# Reading a minibinder's interface with a DUF6502 family protein

The target is a DUF6502 family protein from Idiomarina, possibly a single domain of it: MDNAEAKSHSTLRDLHESLKVIVEQYLGEVAHDVLTDIIEYELVNVAHRRALQKDNRLKTQSHIGFVTGLSPERIRKVLNQSARDICNPVLSVEQRIIHTWCTHEDYVDESNGHPKKLLIAGPGQTFQGLINRIARGVTTKTVIQSFTQKSLISINQRYWVSLHVNNAVGLYDLPLSPPIIDRSS

The starting design is a helical minibinder of 71 residues: MSEKFRQFLALAEEIDEGGPNDPELWQELFRLKEEVRAELEDAGNEEDLEGFEELIRWIMEDYEEAIRRAQ

Predicted starting complex, target first:
Amino acid sequence: MDNAEAKSHSTLRDLHESLKVIVEQYLGEVAHDVLTDIIEYELVNVAHRRALQKDNRLKTQSHIGFVTGLSPERIRKVLNQSARDICNPVLSVEQRIIHTWCTHEDYVDESNGHPKKLLIAGPGQTFQGLINRIARGVTTKTVIQSFTQKSLISINQRYWVSLHVNNAVGLYDLPLSPPIIDRSS
Amino acid sequence: MSEKFRQFLALAEEIDEGGPNDPELWQELFRLKEEVRAELEDAGNEEDLEGFEELIRWIMEDYEEAIRRAQ
């Protein structure tokens, strides 16, 4: 018996025990379809974040489909929804801007699935338009100053804004609580 | 992106690279600006028009500051 098969059985046992704890805690409080939606959400967003980190030419949505087994329609639905729609979590304005830039079809390059370079302002889908979609009370200059100070963006030729995806990955992570693990102390 | 808008951006980048001191390039930029504005007005998309006006403000603020420093 090889080590991969033994590790696979141990991994499944650990998963089963973790799920048992979760089910015991939330039975009667969370409907089955809500729990399933949370699982799909987490699968898609973790796979997407990892695909973005690979910096390759493969389309991220195809990669997500390969690793998750989910249909393209389900993947697009998850990528286009905000985290607050599933379990009402609170994301910062910065997290929502970056998440939308990486997931929404208006701001993602169709050829590779990565966030587009955006004009600061102008007709069409721009950085100002992205900010206004998320938070209409926040000025473009304020966001540019904050993101530049944090090395999250660069401005090319004074009018084009590019996302530094590797620097932004931590802000891409959504603030869903980790599974509660039984602690005997 | 329309061809006129693309031409406008290319000229703005050329002026930015070469400095703000060529009045013929500025005259052409203002001509392209009015052509792009007319195209957006004809399309009837108020958000696109407002966005273009904001881009113009970004461009003009930078050039006005550069001209003041050069004098």

The target site comprises a loop from Leu119 to Gly124, a loop-and-strand stretch from Gln157 to Trp160, and the helical residues Gln128, Thr140, Lys141 and Ile144. The binder faces it with helices 1 and 3. Below, residues numbered above 100 are the target's and all others are the binder's. Every structure and outcome here is a computed estimate, presumably reasonable but never measured.

## Around the target's Pro123 loop

What does G51T/W58M do to the starting design? In helix 3, Gly51 makes a backbone hydrogen bond with Gly122, and Trp58 lies against Ile120, Lys141 and Ile144.

Result: The design is predicted to bind far worse, with no reliable placement on the target. Threonine may obstruct the close backbone approach, or methionine may be a poor substitute for a broad ring.

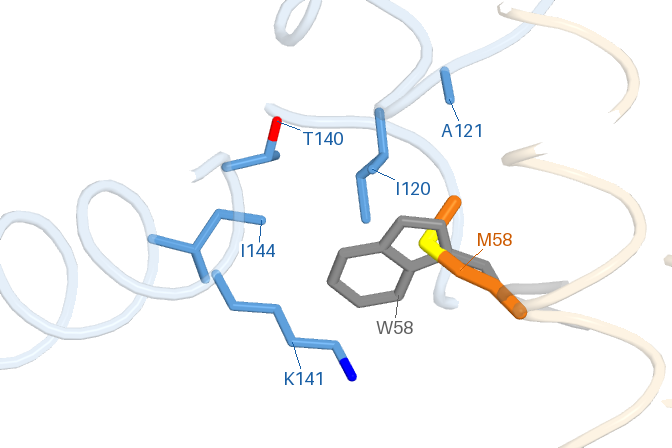
W58M, laid onto the earlier pose, with the old side chain gray, the new one orange and the target's Ile120, Lys141 and Ile144 blue. Here and below, any dashes link polar atoms that lie close in one sampled model; the text follows the consensus of the predictions, so the two can differ.

The binder's Phe52 rests on Pro123. How does the starting design respond to F52A?

Result: A much weaker binder is expected, and its position is uncertain. Aromatic rings stack well on proline, and alanine probably leaves a gap at the interface or within the binder.

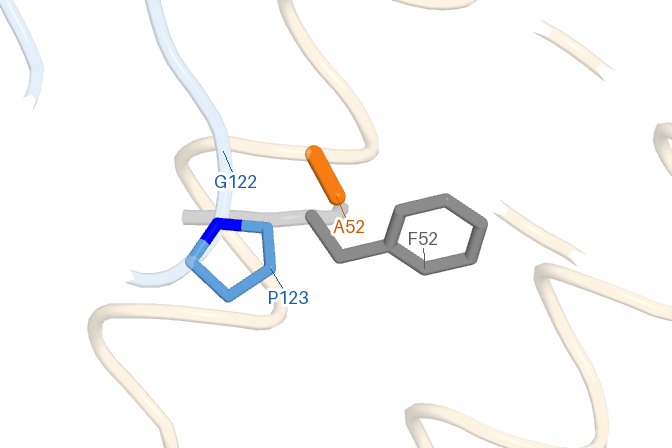
F52A beside the target's Gly122 and Pro123.

What about F5Y/D48S? Phe5 covers Leu119 and Pro123, while Asp48 touches Pro123 and hydrogen bonds to the Gly124 backbone.

Result: Predicted binding is far worse, and no clear complex emerges. Tyrosine may push a hydroxyl into a nonpolar patch, and serine may be too short to reach Gly124; either could be responsible.

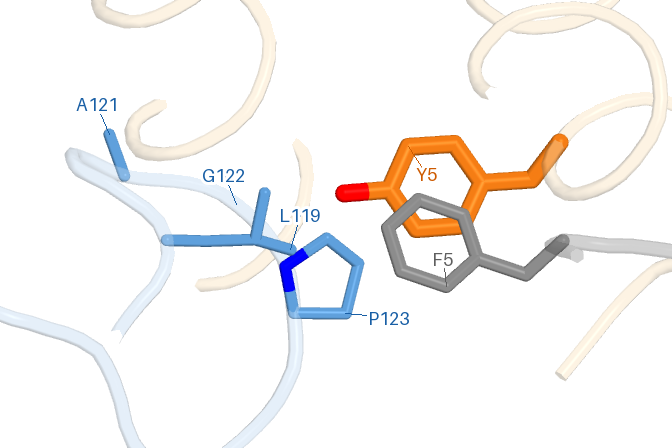
F5Y with the target's Leu119, Ala121, Gly122 and Pro123.

## The Gln157 to Trp160 stretch and its surroundings

In helix 1, Leu9 touches Leu119, and Glu13 lies against Tyr159 and hydrogen bonds to Trp160. What follows from L9E/E13W?

Result: This design is expected to be a weaker binder than the start. Glu9 now meets Trp160 and Trp13 meets Gln157. These contacts apparently fail to repay the loss of a hydrophobic contact and a hydrogen bond.

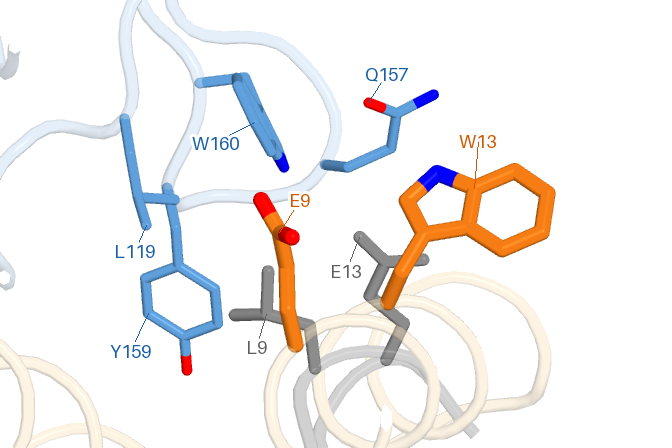
L9E/E13W near the target's Leu119, Gln157, Tyr159 and Trp160.

The binder's Tyr63 has no consistent partner on the target. Does Y63S make a difference?

Result: Predicted binding is about the same, so the starting design stays. Ser63 hydrogen bonds to Arg158, but such a bond may gain little over bonding to water.

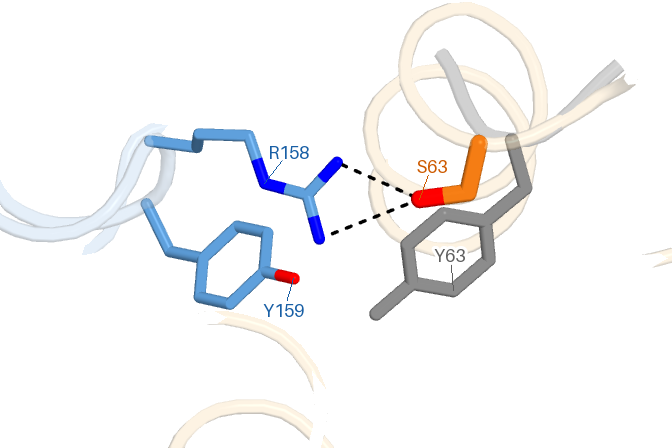
Y63S near the target's Arg158 and Tyr159.

How does F5I/A12G/F52Y fare? Phe5 and Phe52 both contact Pro123, Phe5 also covers Leu119, and Ala12 grazes Tyr159.

Result: The design is predicted to bind much worse and has no dependable pose. Changing both rings may spoil the fit around Pro123, and glycine can loosen a helix, but the effects cannot be separated.

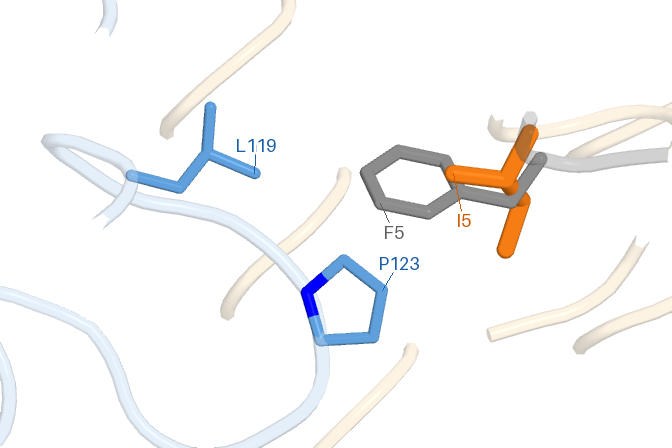
F5I beside the target's Leu119 and Pro123.

Leu40, in helix 2, just reaches Pro123; Glu54 contacts Ala121 and Gln128; Leu55 lies over Ala121 and Gly122. What comes of L40K/E54Q/L55E?

Result: A far weaker binder is expected, and where it sits is unresolved. Replacing two leucines with charged residues plausibly disrupts nonpolar packing, though Gln54 may contribute too.

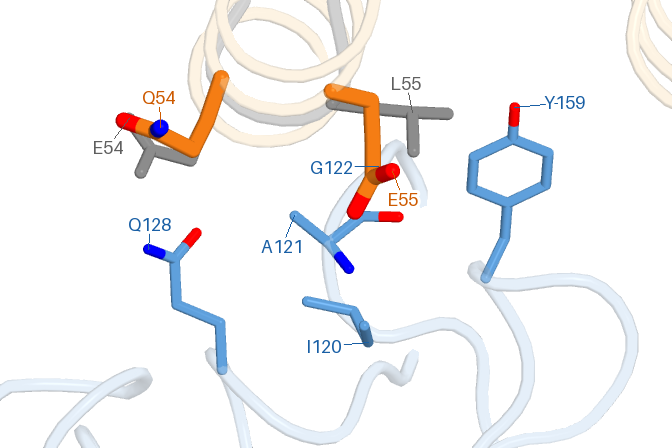
E54Q/L55E, laid onto the earlier pose, with the target's Ala121, Gly122 and Gln128.

Asp16 lies against Arg158 and forms a salt bridge with it, while Asp22, in a binder loop, has no lasting target contact. What happens with D16Q/D22N?

Result: The design is predicted to bind better, and both edits are carried forward into the best design so far. Gln16 only brushes Tyr159, Asn22 stays uninvolved, and Asp62 no longer packs against Arg158. These contacts do not explain the gain, although both edits remove a negative charge.

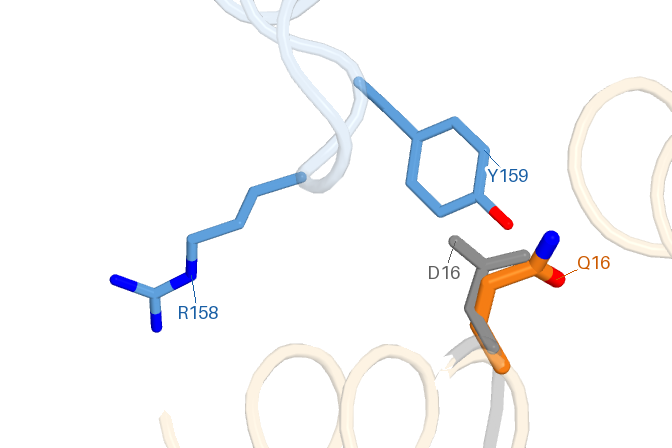
D16Q beside the target's Arg158 and Tyr159.

In this design Glu13 has no stable contact, Leu55 still covers Ala121 and Gly122, and Asp62 touches and hydrogen bonds to Tyr159. What does E13D/L55S/D62T do?

Result: It is expected to bind far worse than the best design so far, with no trustworthy arrangement on the target. As in the design carrying L55E, position 55 turns polar, a plausible cause, but the other edits may share the blame.

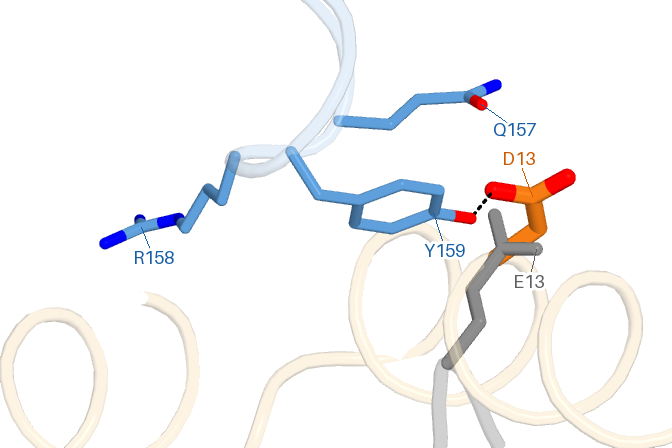
E13D near the target's Gln157, Arg158 and Tyr159.

## The edges of the site

Glu17 skims Gln157, and Glu54 sits against Ala121 and Gln128. How does E17D/E54V compare with the best design so far?

Result: Predicted binding is worse. Asp17 has no regular partner, Val54 keeps only Ala121, and Asp62 loses its hydrogen bond to Tyr159. Valine's short reach toward the polar Gln128 is one possible cause.

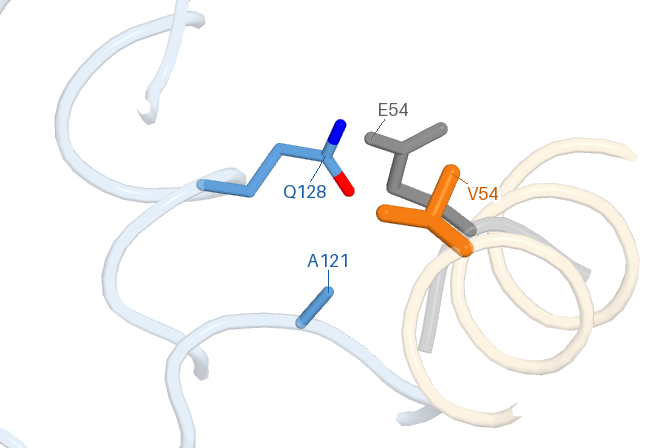
E54V with the target's Ala121 and Gln128.

What is the effect of Q16K/D48Q? Gln16 lightly touches Tyr159, and Asp48 holds the loop through Pro123 and the Gly124 backbone.

Result: The design is expected to be a much weaker binder. Lys16 grazes Gln157 and Tyr159, while Gln48 keeps Pro123 but loses the hydrogen bond. Aspartate's short carboxylate may suit that backbone particularly well, and lysine's charge may be unwelcome near Arg158.

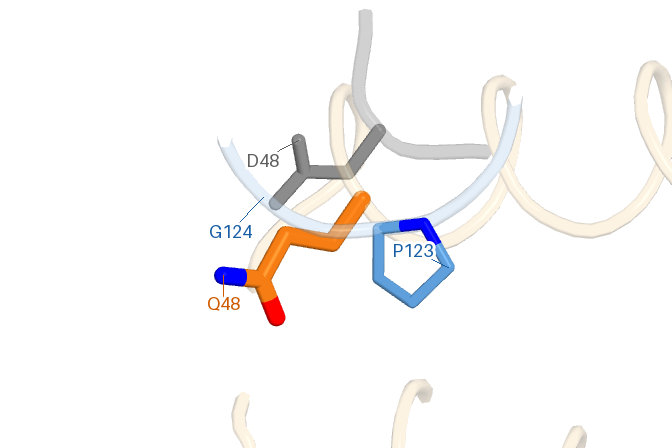
D48Q beside the target's Pro123 and Gly124.

## Tyr159 and the surrounding contacts

The binder's Ile59 leans on Tyr159. Does it matter if I59L rearranges the same atoms?

Result: The design is predicted to bind worse. Leu59 still meets Tyr159, so the contacts alone give no explanation. Leucine branches farther from the backbone and may fit the space less well.

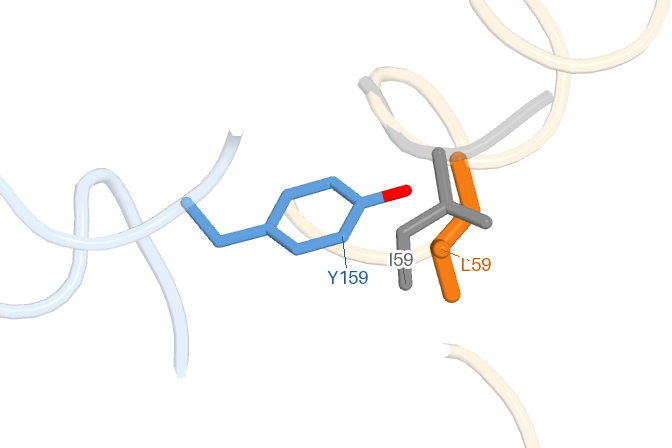
I59L against the target's Tyr159.

And the opposite exchange, L40I, where Leu40 only just touches Pro123?

Result: Expected binding is essentially unchanged, and the edit is not kept. Ile40 sits more fully on Pro123, while Asp62's hydrogen bond to Tyr159 disappears. Either hydrophobic shape seems acceptable here.

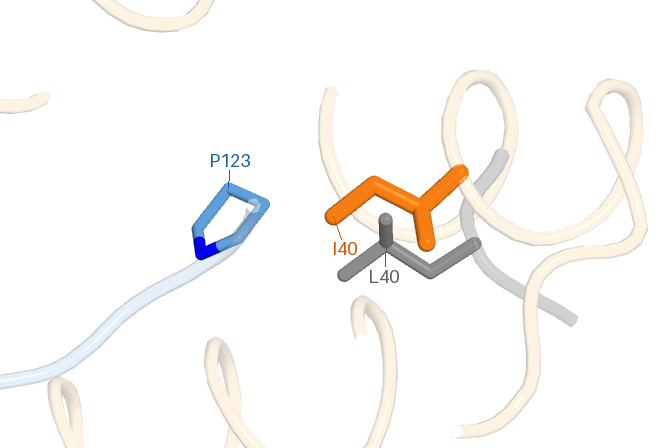
L40I near the target's Pro123.

Glu13 has no steady partner in the best design so far. What does removing its charge with E13Q do?

Result: The design is predicted to bind about as well and is not carried forward. Gln13 touches Gln157, and the Asp62 bond to Tyr159 again drops out. Neither that bond nor the charge at position 13 seems decisive in this setting.

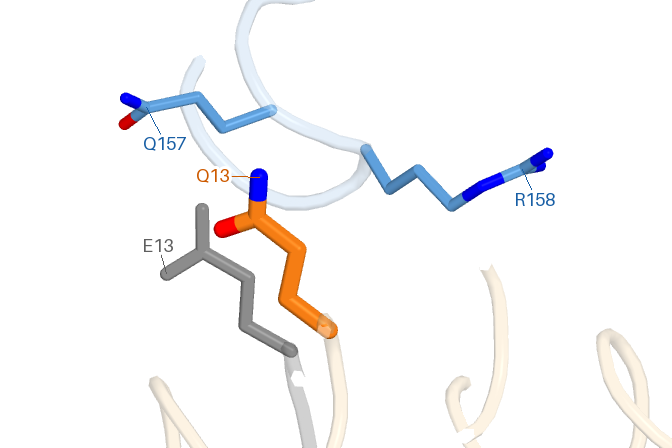
E13Q near the target's Gln157 and Arg158.

What if I59V shortens the isoleucine lying against Tyr159?

Result: A stronger binder is expected, and this becomes the best design so far. Val59 keeps Tyr159, while Trp58 and Asp62 gain contact with Arg158. Valine shares isoleucine's branching near the backbone, which leucine lacks, and its smaller size may let helix 3 settle closer.

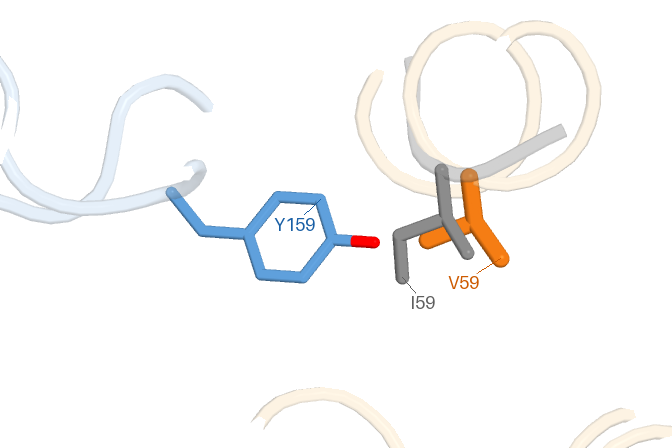
I59V against the target's Tyr159.

Gln16 now rests on both Arg158 and Tyr159, and Leu40 still skims Pro123. How does Q16D/L40I fare?

Result: The design is predicted to bind worse. Asp16 restores the salt bridge to Arg158 but leaves Tyr159, and Ile40 remains marginal. Glu13 gains Gln157, but it and Leu9 lose Trp160, and Trp58 loses Arg158. Since L40I alone was neutral earlier, aspartate is the likelier cause, perhaps because its bridge displaces neighbouring contacts.

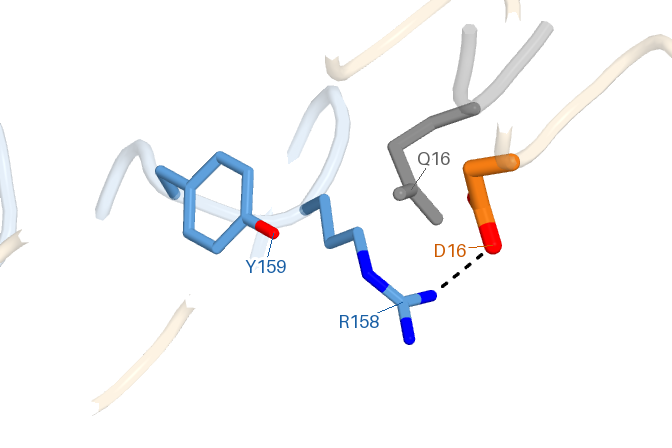
Q16D beside the target's Arg158 and Tyr159.

In the best design so far, Glu13 hydrogen bonds to Trp160. What does E13A bring?

Result: Expected binding is weaker. Ala13 only brushes Gln157, Arg158 and Tyr159. Met1 gains Trp160 and Leu40 gains Pro123, but Gln16 loses Tyr159, and Trp58 and Asp62 stop packing against Arg158. A long polar side chain here probably helps position the binder along this stretch.

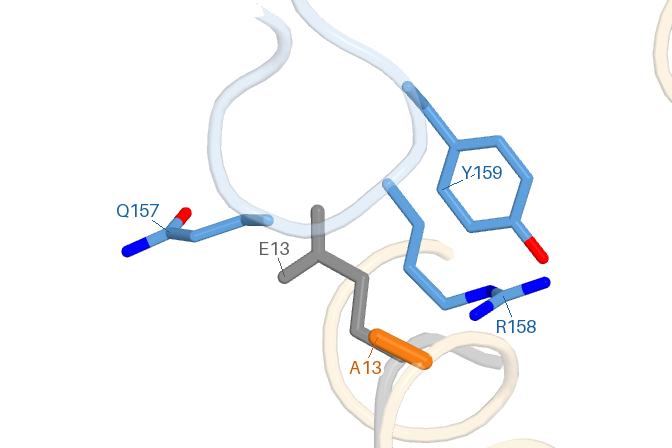
E13A, with the old binder laid onto the new pose, near the target's Gln157, Arg158 and Tyr159.

What comes of Q7R/L55F/W58Y? Gln7 has no regular target contact, Leu55 now touches Ala121, Gly122 and Tyr159, and Trp58 spans Ile120, Lys141, Ile144 and Arg158.

Result: The design is predicted to bind better, and all three edits are kept. Phe55 reaches Leu119 along with Ala121 and Tyr159, Tyr58 keeps Ile120 and Lys141, and Arg7 has no steady partner. The larger residue at 55 may fill the space between loop and strand while the smaller ring at 58 accommodates it, but no edit can be credited alone.

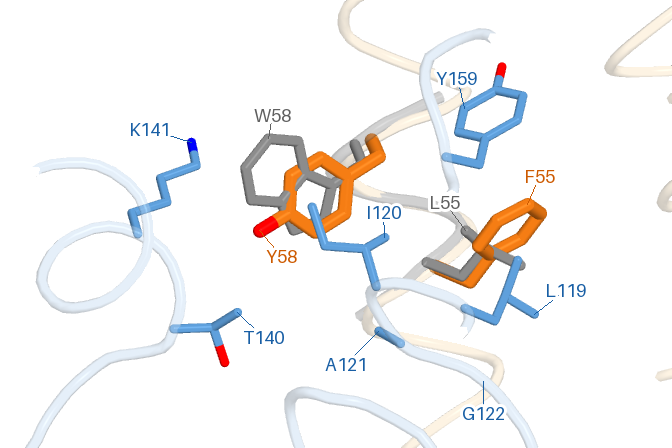
L55F/W58Y among the target's Leu119, Ile120, Ala121, Lys141 and Tyr159.

## What this target wants from a binder

The best design overall carries Q7R/D16Q/D22N/L55F/W58Y/I59V. It is predicted to bind far better than the start, with a confidently modelled interface.

Its sequence is: MSEKFRRFLALAEEIQEGGPNNPELWQELFRLKEEVRAELEDAGNEEDLEGFEEFIRYVMEDYEEAIRRAQ

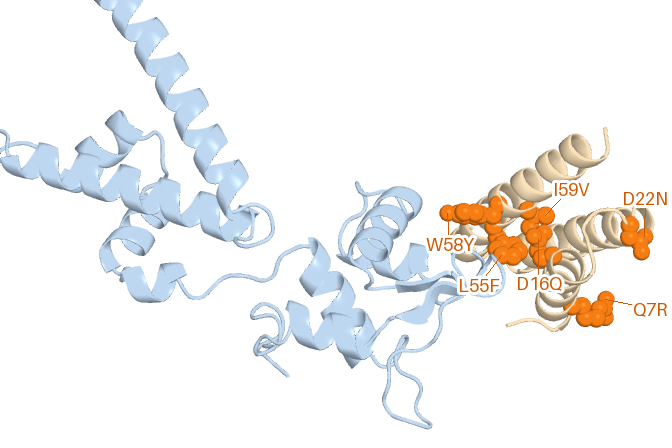
The whole final complex, with the target pale blue, the binder pale orange and the side chains that differ from the start as orange spheres.

The predictions favor nonpolar cover for the target's Leu119 to Pro123 loop: Phe5 and Phe52 on Pro123, Leu9 on Leu119, and a large hydrophobic residue such as Phe55 reaching across to Tyr159. They favor keeping Gly51 and Asp48, which hydrogen bond to the loop's backbone, and an aromatic ring at 58 against Ile120 and Lys141. Of these positions, only 52 was changed alone.

Against Tyr159, the predictions prefer valine at 59 to isoleucine, and isoleucine to leucine. Long polar side chains suit the edges: Glu13 at Trp160, Gln16 along Arg158 and Tyr159, and Glu54 at Gln128. In the final model, Glu61 forms salt bridges with Lys141 and Arg158, and Asp62 with Arg158.

The predictions argue against alanine at 13 or 52 and, less certainly, against polar residues at 9 or 55, a charge at 16, or replacing Asp48. An added salt bridge or hydrogen bond does not by itself improve predicted binding; what seems to count is how it fits with the surrounding packing.